# Minibinder edits against a Nocardiopsis XRE-family regulator

The target was a transcriptional regulator with an XRE-family HTH domain, from Nocardiopsis.

Target sequence: MLTHRIDRNALRRTRERKGYSVPDLARRVGASAQHLYRIEWGQRQPSPRLYRALTEALEADEGDLLVPEPPQPPG

Starting binder sequence: SEEKIREIIELIKKMIAIAAEYPGDELSRNKKGYFEFVLKELNAAKTEEEREKILKEQKELLEGQYPKFKPEERKIVKRILKILEEL

The predicted pose of the binder on its target:
């Protein structure tokens, strides 16, 4: 269920913890390194298929890579 | 042009050097890796046309993230973007 946006910081931290460079992860999930950098920089969101591949390659639990619910603006 | 590409490469190296000064900062490590990836792609390219294509692909990313760069980085990114417009 991808009802929230991927958290680019969570993606980056999880990738680093697993020991992958962005190009390494891109190869594992069948995406371009350029596309992954755009995701990690907040300019793109992965497709649901790519999100699942990233979660599997990083051995993350469901939701670990997702943005928490954003804080509500005042007023 | 080959001279414009050479100037962009030197500017990218400066971005890497700045990011390398903040190894404990997550965003700086990510920026360093990104610019290193671009250099690696440029070094692997066999023609000037391929290098121009690689560099033009970076324009949208750098424009979109411009406000998130440090002030010293913005000066360099602004110069890169200006050269990219001339390619």

All structures and binding outcomes here came from computed predictions, and none was measured.

## The surface around target Tyr37 and Trp41

The first mutant combined Phe37Trp and Leu61Met in the binder, and in silico its affinity improved over the starting design. On helix 2, Phe37 had rested against target Ala33 and Tyr37, and the larger tryptophan also reached Pro23 and Gln34. On helix 3, Met61 traded leucine's packing on target Gln43 for Tyr37, keeping Arg38, Trp41 and a backbone hydrogen bond to Gln43. Wider coverage around the target's tyrosine may explain the gain, though neither edit was tested alone. This mutant became the template, the best design so far and the base for further edits.

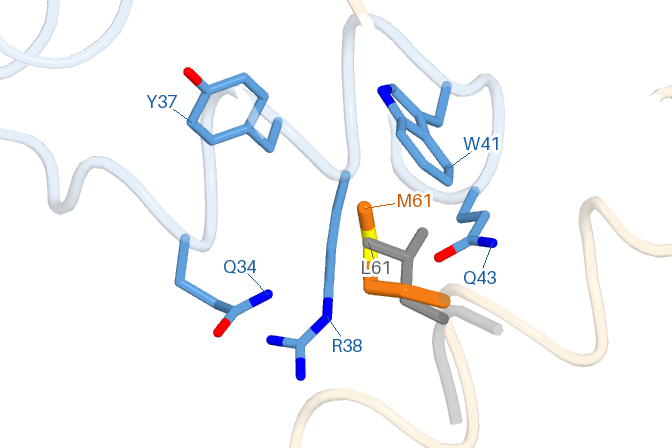
Leu61Met is shown with the old side chain in gray, the new one in orange, and target Gln34, Tyr37, Arg38, Trp41 and Gln43 in blue. Here and below, any dashes link polar atoms that lie close in one sampled model; only those that persist from model to model count as bonds in the text.

Carrying Asn30Leu, the binder was predicted to attach more firmly. This helix 2 asparagine had touched target Arg12 and hydrogen-bonded to Glu40 and Trp41. Leucine gave up those bonds but packed against all three residues and Tyr37. The spot apparently offered more through its aromatic rings and the carbon stretches of its charged side chains than through hydrogen bonding. The edit joined the template.

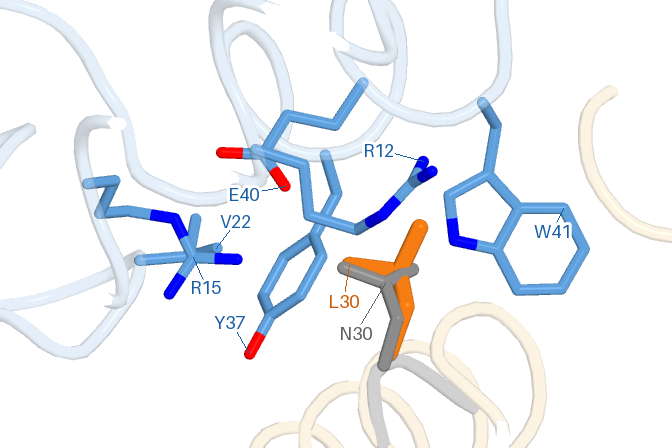
Asn30Leu is shown with target Arg12, Tyr37, Glu40 and Trp41.

Gly64Pro and Gln65Glu, both in helix 3, were together predicted to benefit binding. Position 64 only grazed target Gln43 before and after. Gln65 had leaned on target Trp41 and Gln43, whereas glutamate kept the tryptophan contact and hydrogen-bonded to Gln43. Binder Glu60 also gained a salt bridge to target Arg38, and binder Leu62 met Trp41, although a few other contacts lapsed. The helix may have settled into a more favorable position, and both edits were carried forward.

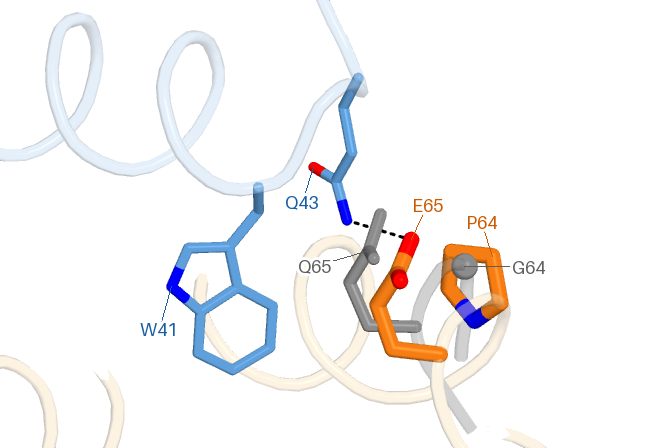
Gln65Glu and Gly64Pro are shown beside target Trp41 and Gln43.

The Trp37Asp and Met61Ile mutant was modelled as a far worse binder than the template and was dropped. It had no reliable placement on the target, so its contacts could not be read. Aspartate removed the broad ring that had covered target Pro23, Ala33, Gln34 and Tyr37, and isoleucine is shorter and stiffer than methionine. Either change could have undermined the packing.

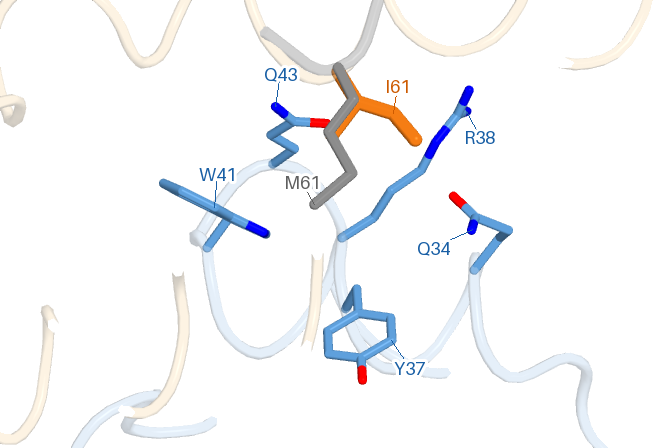
Met61Ile is shown with target Tyr37, Arg38, Trp41 and Gln43.

Gly33Asn, when placed in helix 2 of the template, shifted predicted binding unfavorably and was not kept. The backbone hydrogen bond to target Tyr37 survived, and binder Lys31 even picked up a contact with target Trp41. The contacts did not explain the decline.

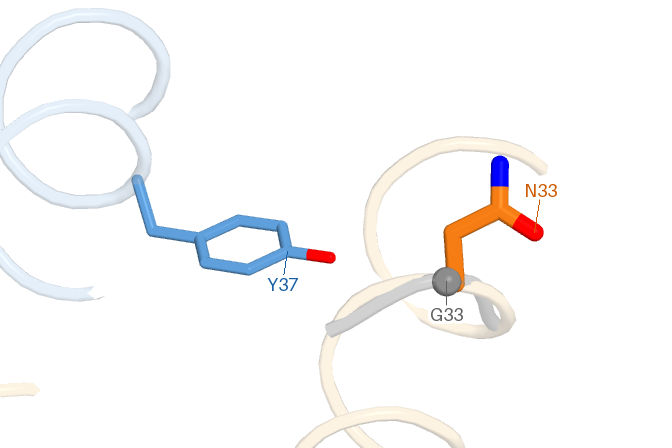
Gly33Asn is shown next to target Tyr37.

## Helix 1 and the interface rim

Carrying Ile18Leu, the binder formed a modelled interaction that matched the template's. Neither side chain at this helix 1 position had a lasting contact with the target, so little effect from such a conservative swap made sense. The template kept isoleucine.

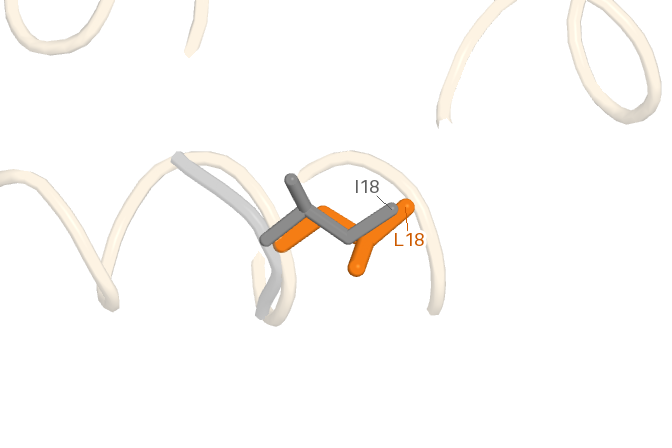
Ile18Leu is shown with no target residue near enough to draw.

In silico, the affinity of the Glu26Pro and Tyr66Val mutant was on par with the template, which stayed unchanged. On helix 2, Glu26 had formed salt bridges with target Arg12 and Arg13, while proline merely rested against Arg12. Position 66 had no regular target contact in either form. The bridges seemed dispensable, perhaps because exposed charges are already well satisfied by water.

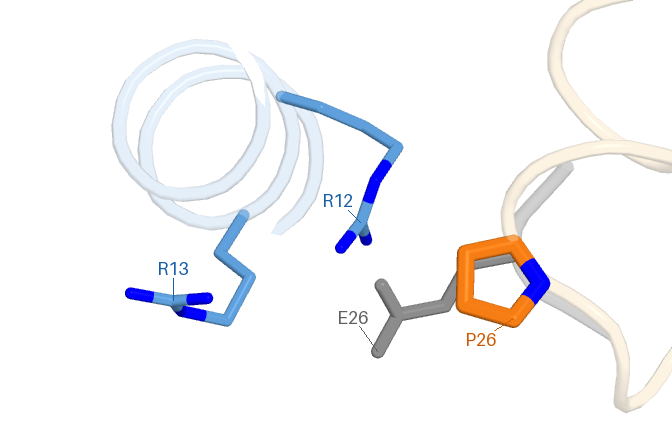
Glu26Pro is shown with target Arg12 and Arg13.

With Gly33Asn and Lys70Arg, the binder was expected to attach less firmly, and the pair was discarded. Asn33 again preserved the backbone bond to target Tyr37, and loop position 70 made no stable target contact with either side chain. Since Gly33Asn alone had also lowered predicted binding, it was the likelier cause.

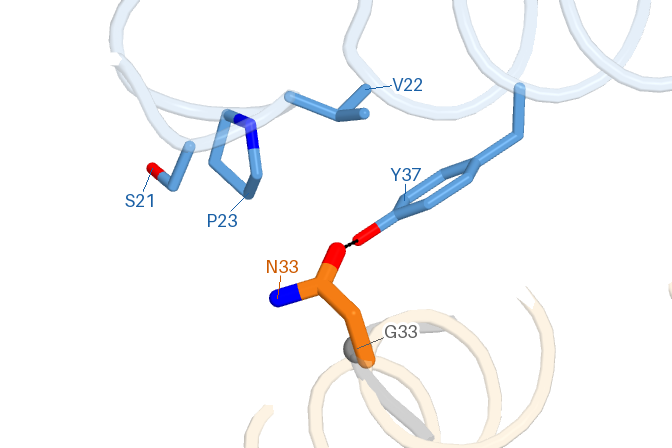
Gly33Asn is shown with target Ser21, Val22, Pro23 and Tyr37.

Arg29Gln with Gln58Leu was predicted to be detrimental to binding and was set aside. The salt bridge from Arg29 on helix 2 to target Glu16 disappeared, as did the hydrogen bond from Gln58 on helix 3 to target Gln34. Neither replacement found a steady partner. Binder Tyr34 picked up a hydrogen bond to target Gln34, but this apparently did not offset the losses.

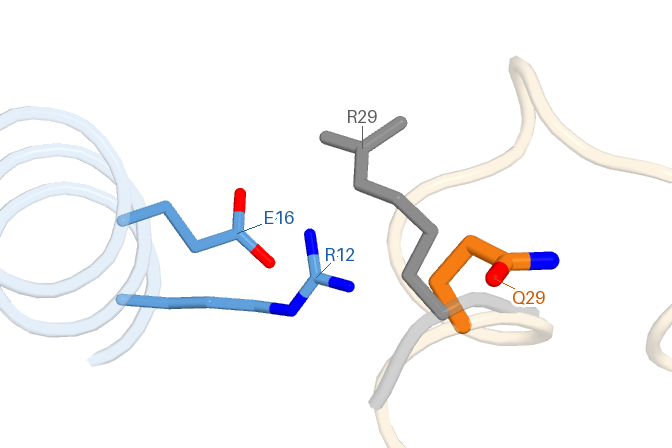
Arg29Gln is shown with target Arg12 and Glu16.

## The aromatic center and its charged neighbors

The Trp37Leu and Met61Trp mutant was, by prediction, a much poorer binder than the template and was not retained. Leu37 no longer reached target Pro23. Trp61 packed on target Arg38, Trp41 and Gln43 but lost Tyr37. Salt bridges from binder Glu26 to target Arg13 and from binder Glu60 to target Arg38 also broke. Moving the large ring from one position to the other kept the pair hydrophobic but probably spoiled its fit.

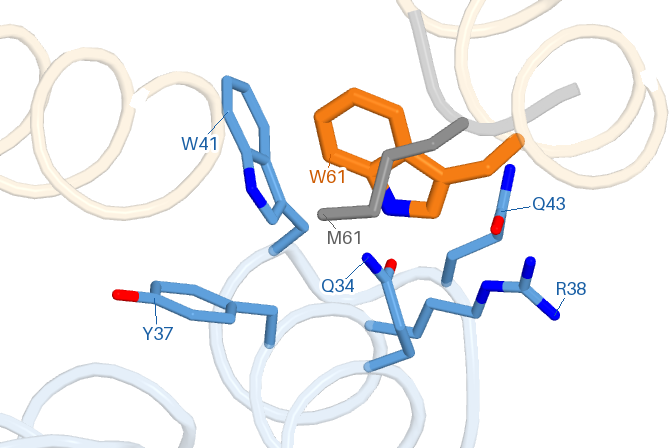
Met61Trp is shown with target Tyr37, Arg38, Trp41 and Gln43.

Placing Leu30Met and Glu60Tyr in the template shifted computed binding sharply for the worse, so neither was kept. Methionine retained target Glu40 and Trp41 but missed Arg12 and Tyr37, which the branched leucine had covered. On helix 3, Tyr60 lost the salt bridge to target Arg38 and only brushed that residue and Gln43. Thinner packing and the missing charge could both have contributed.

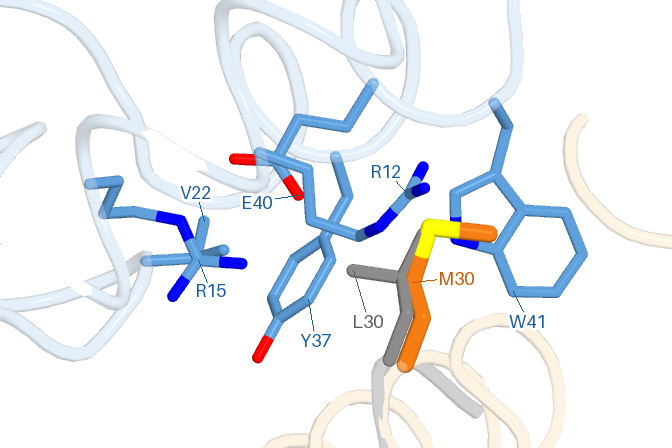
Leu30Met is shown with target Arg12, Tyr37, Glu40 and Trp41.

Carrying Glu26Gln and Met61Tyr, the binder formed a far weaker predicted interaction than the template and was dropped. Gln26 lost both arginine salt bridges, but an earlier mutant had tolerated that, which pointed toward position 61. Tyr61 kept methionine's partners and added packing on target Gln43 and a hydrogen bond to Trp41. However, binder Tyr34 and Leu62 both lost touch with target Trp41, suggesting that the rigid ring displaced its neighbors.

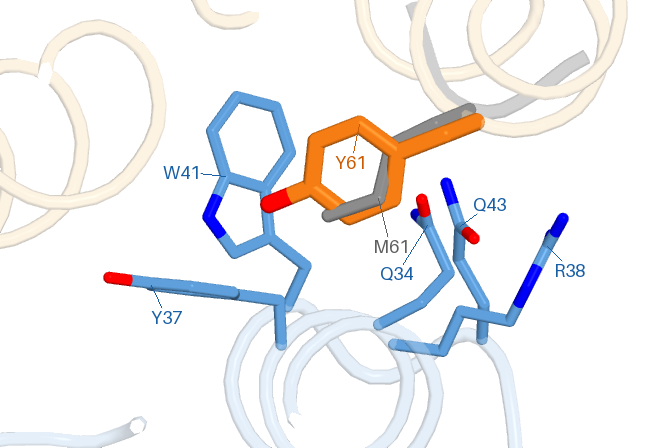
Met61Tyr is shown with target Tyr37, Arg38, Trp41 and Gln43.

In silico, the affinity of the Leu30Tyr and Glu60Gln mutant fell far below that of the template, which was retained. Tyr30 kept leucine's partners and added hydrogen bonds to target Glu40 and Trp41, while Gln60 held target Arg38 by a hydrogen bond in place of a salt bridge. Elsewhere, binder Arg29, Gly33 and Glu65 lost their polar links to target Glu16, Tyr37 and Gln43, respectively. The bulky ring may have nudged the binder out of position, though the lost charge could also have mattered.

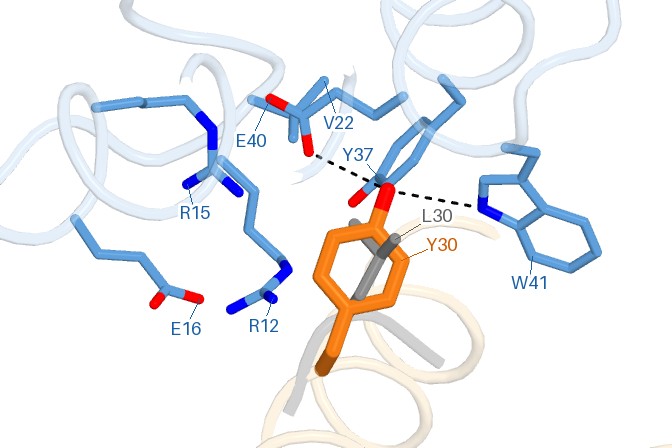
Leu30Tyr is shown with target Arg12, Tyr37, Glu40 and Trp41.

## The flanking contacts of helices 2 and 3

With Leu27Phe and Glu57Leu, the binder was predicted to attach about as firmly as the template. Leu27 on helix 2 had lacked a steady contact, and phenylalanine reached target Trp41. Glu57 on helix 3 had packed against target Gln34, whereas leucine only skimmed Gln34 and Arg38. The changes may have cancelled or both been minor, and neither was adopted.

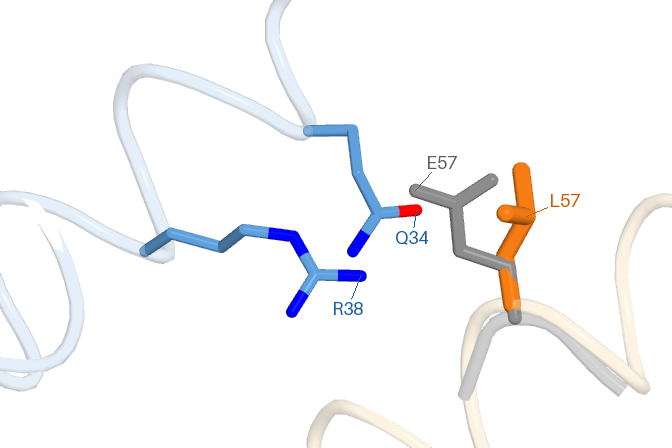
Glu57Leu is shown with target Gln34 and Arg38.

Glu26Met with Arg29His was, according to the model, detrimental to binding and was discarded. Met26 touched only target Arg12, and His29 replaced the salt bridge to target Glu16 with a hydrogen bond. Binder Glu60 also lost its bridge to target Arg38. Given the earlier tolerance at position 26, swapping arginine for the shorter, mostly neutral histidine was the more plausible cause.

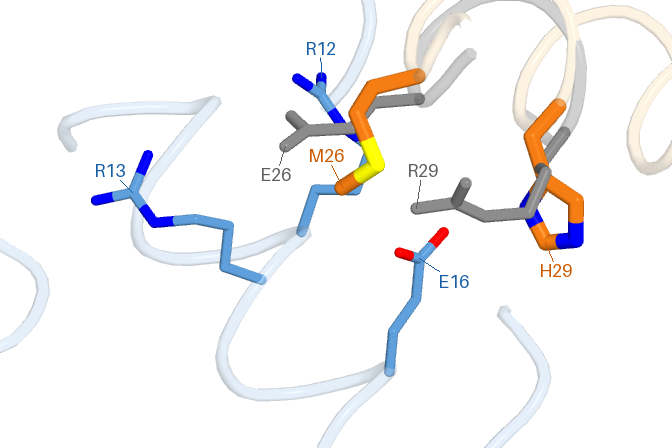
Glu26Met and Arg29His are shown with target Arg12, Arg13 and Glu16.

The Glu26Met and Gly33Met mutant was computed to be about as good a binder as the template and did not replace it. Met26 exchanged the salt bridges for packing on target Asn9, Arg12 and Arg13. Met33 kept the backbone bond to target Tyr37 and reached Ser21 and Val22. Position 33 therefore seemed to have room for a side chain, so size alone was unlikely to explain the asparagine results.

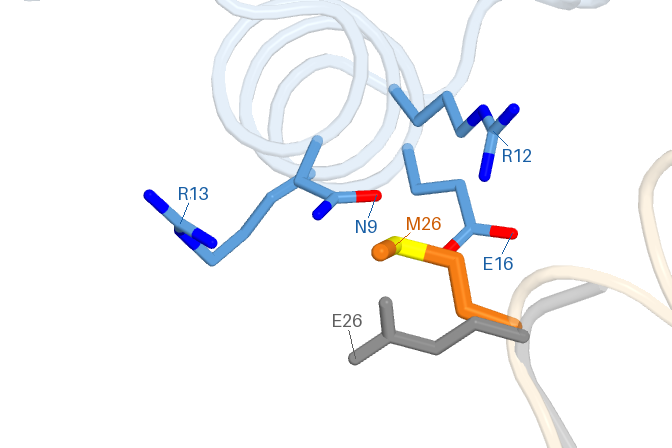
Glu26Met is shown with target Asn9, Arg12, Arg13 and Glu16.

Glu57Arg and Gln58Tyr, when placed in the template, moved predicted binding in an unfavorable direction and were not kept. Arg57 still packed on target Gln34, but Tyr58 lost glutamine's hydrogen bond to it, as Leu58 had. That loss may have been responsible, or the new positive charge may have sat poorly near target Arg38.

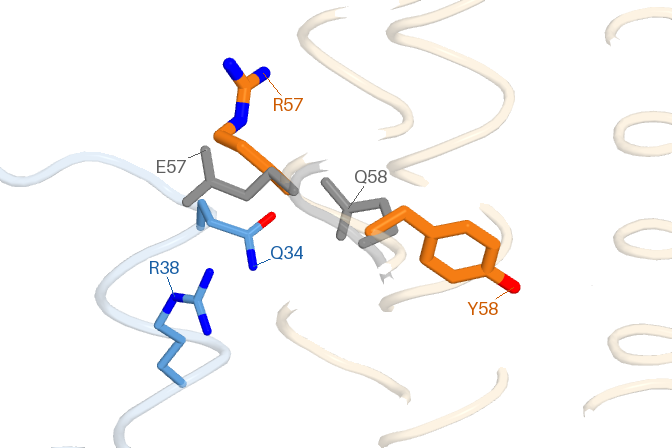
Glu57Arg and Gln58Tyr are shown with target Gln34 and Arg38.

## The binder residues facing target Tyr37

Carrying Gly33Asn and Tyr34Phe, the binder formed a weaker modelled interaction than the template, which again stood. On helix 2, Phe34 packed against target Tyr37 and Trp41 just as tyrosine had, and Asn33 kept its backbone bond to Tyr37. The decline resembled that of Gly33Asn alone, so it gave no clear evidence that the hydroxyl at position 34 mattered.

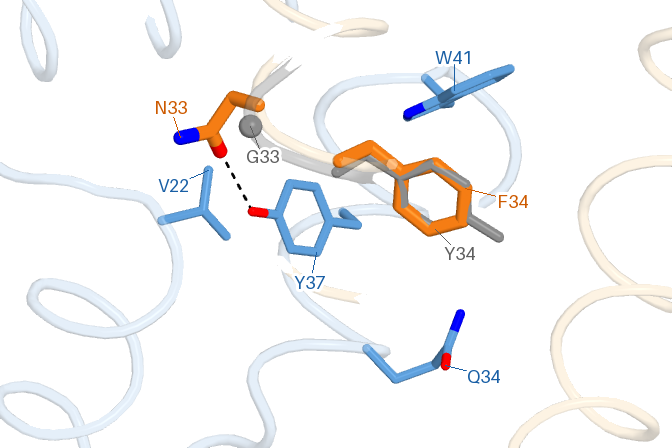
Tyr34Phe and Gly33Asn are shown with target Val22, Gln34, Tyr37 and Trp41.

In silico, the affinity of the Trp37Asp and Met61Leu mutant declined steeply, and it was dropped. Asp37 touched target Pro23 and hydrogen-bonded to Tyr37 but lost Ala33 and Gln34. Leu61 kept target Arg38 and Trp41 but missed Tyr37, and binder Leu62 came away from Trp41. Both edits thinned the central packing, and aspartate also placed a charge against a largely nonpolar patch, probably at a cost.

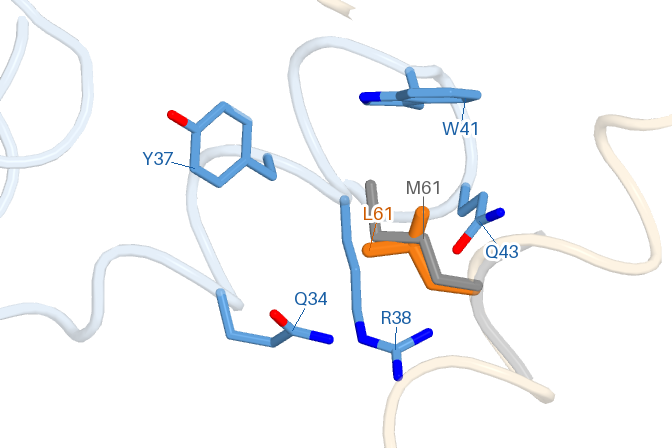
Met61Leu is shown with target Tyr37, Arg38, Trp41 and Gln43.

## The overall best design

The best design was the template carrying Asn30Leu, Phe37Trp, Leu61Met, Gly64Pro and Gln65Glu. It was predicted to bind far better than the starting design, with a confidently modelled interface.

Final binder sequence: SEEKIREIIELIKKMIAIAAEYPGDELSRLKKGYFEWVLKELNAAKTEEEREKILKEQKEMLEPEYPKFKPEERKIVKRILKILEEL

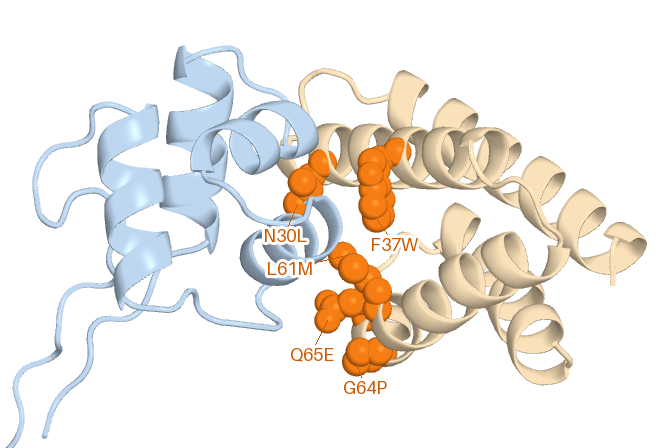
The final complex is shown with the target in pale blue, the binder in pale orange and the side chains that differ from the start as orange spheres.

## What the target wanted from a binder

The predictions favored well-fitted hydrophobic packing around target Tyr37 and Trp41. In the binder, this meant a branched leucine at 30, a broad tryptophan at 37 and a flexible methionine at 61, supported by Tyr34, Leu62 and Phe69. Only Leu30 was credited by a single edit, as the other gains came in pairs.

Around that center, the predictions favored binder Arg29 opposite target Glu16, Gln58 opposite Gln34, Glu60 opposite Arg38, and Glu65 opposite Gln43 with Pro64 beside it. Binder positions 18, 26, 27, 57 and 66 accepted at least one replacement with little predicted change.

The clearest single edit to avoid was asparagine at binder position 33. The predictions also disfavored mutants with smaller or charged residues at 37, aromatic rings at 30 or 61, methionine at 30, or branched side chains at 61, although each came with a second edit. Extra hydrogen bonds did not rescue mutants that lost neighboring contacts.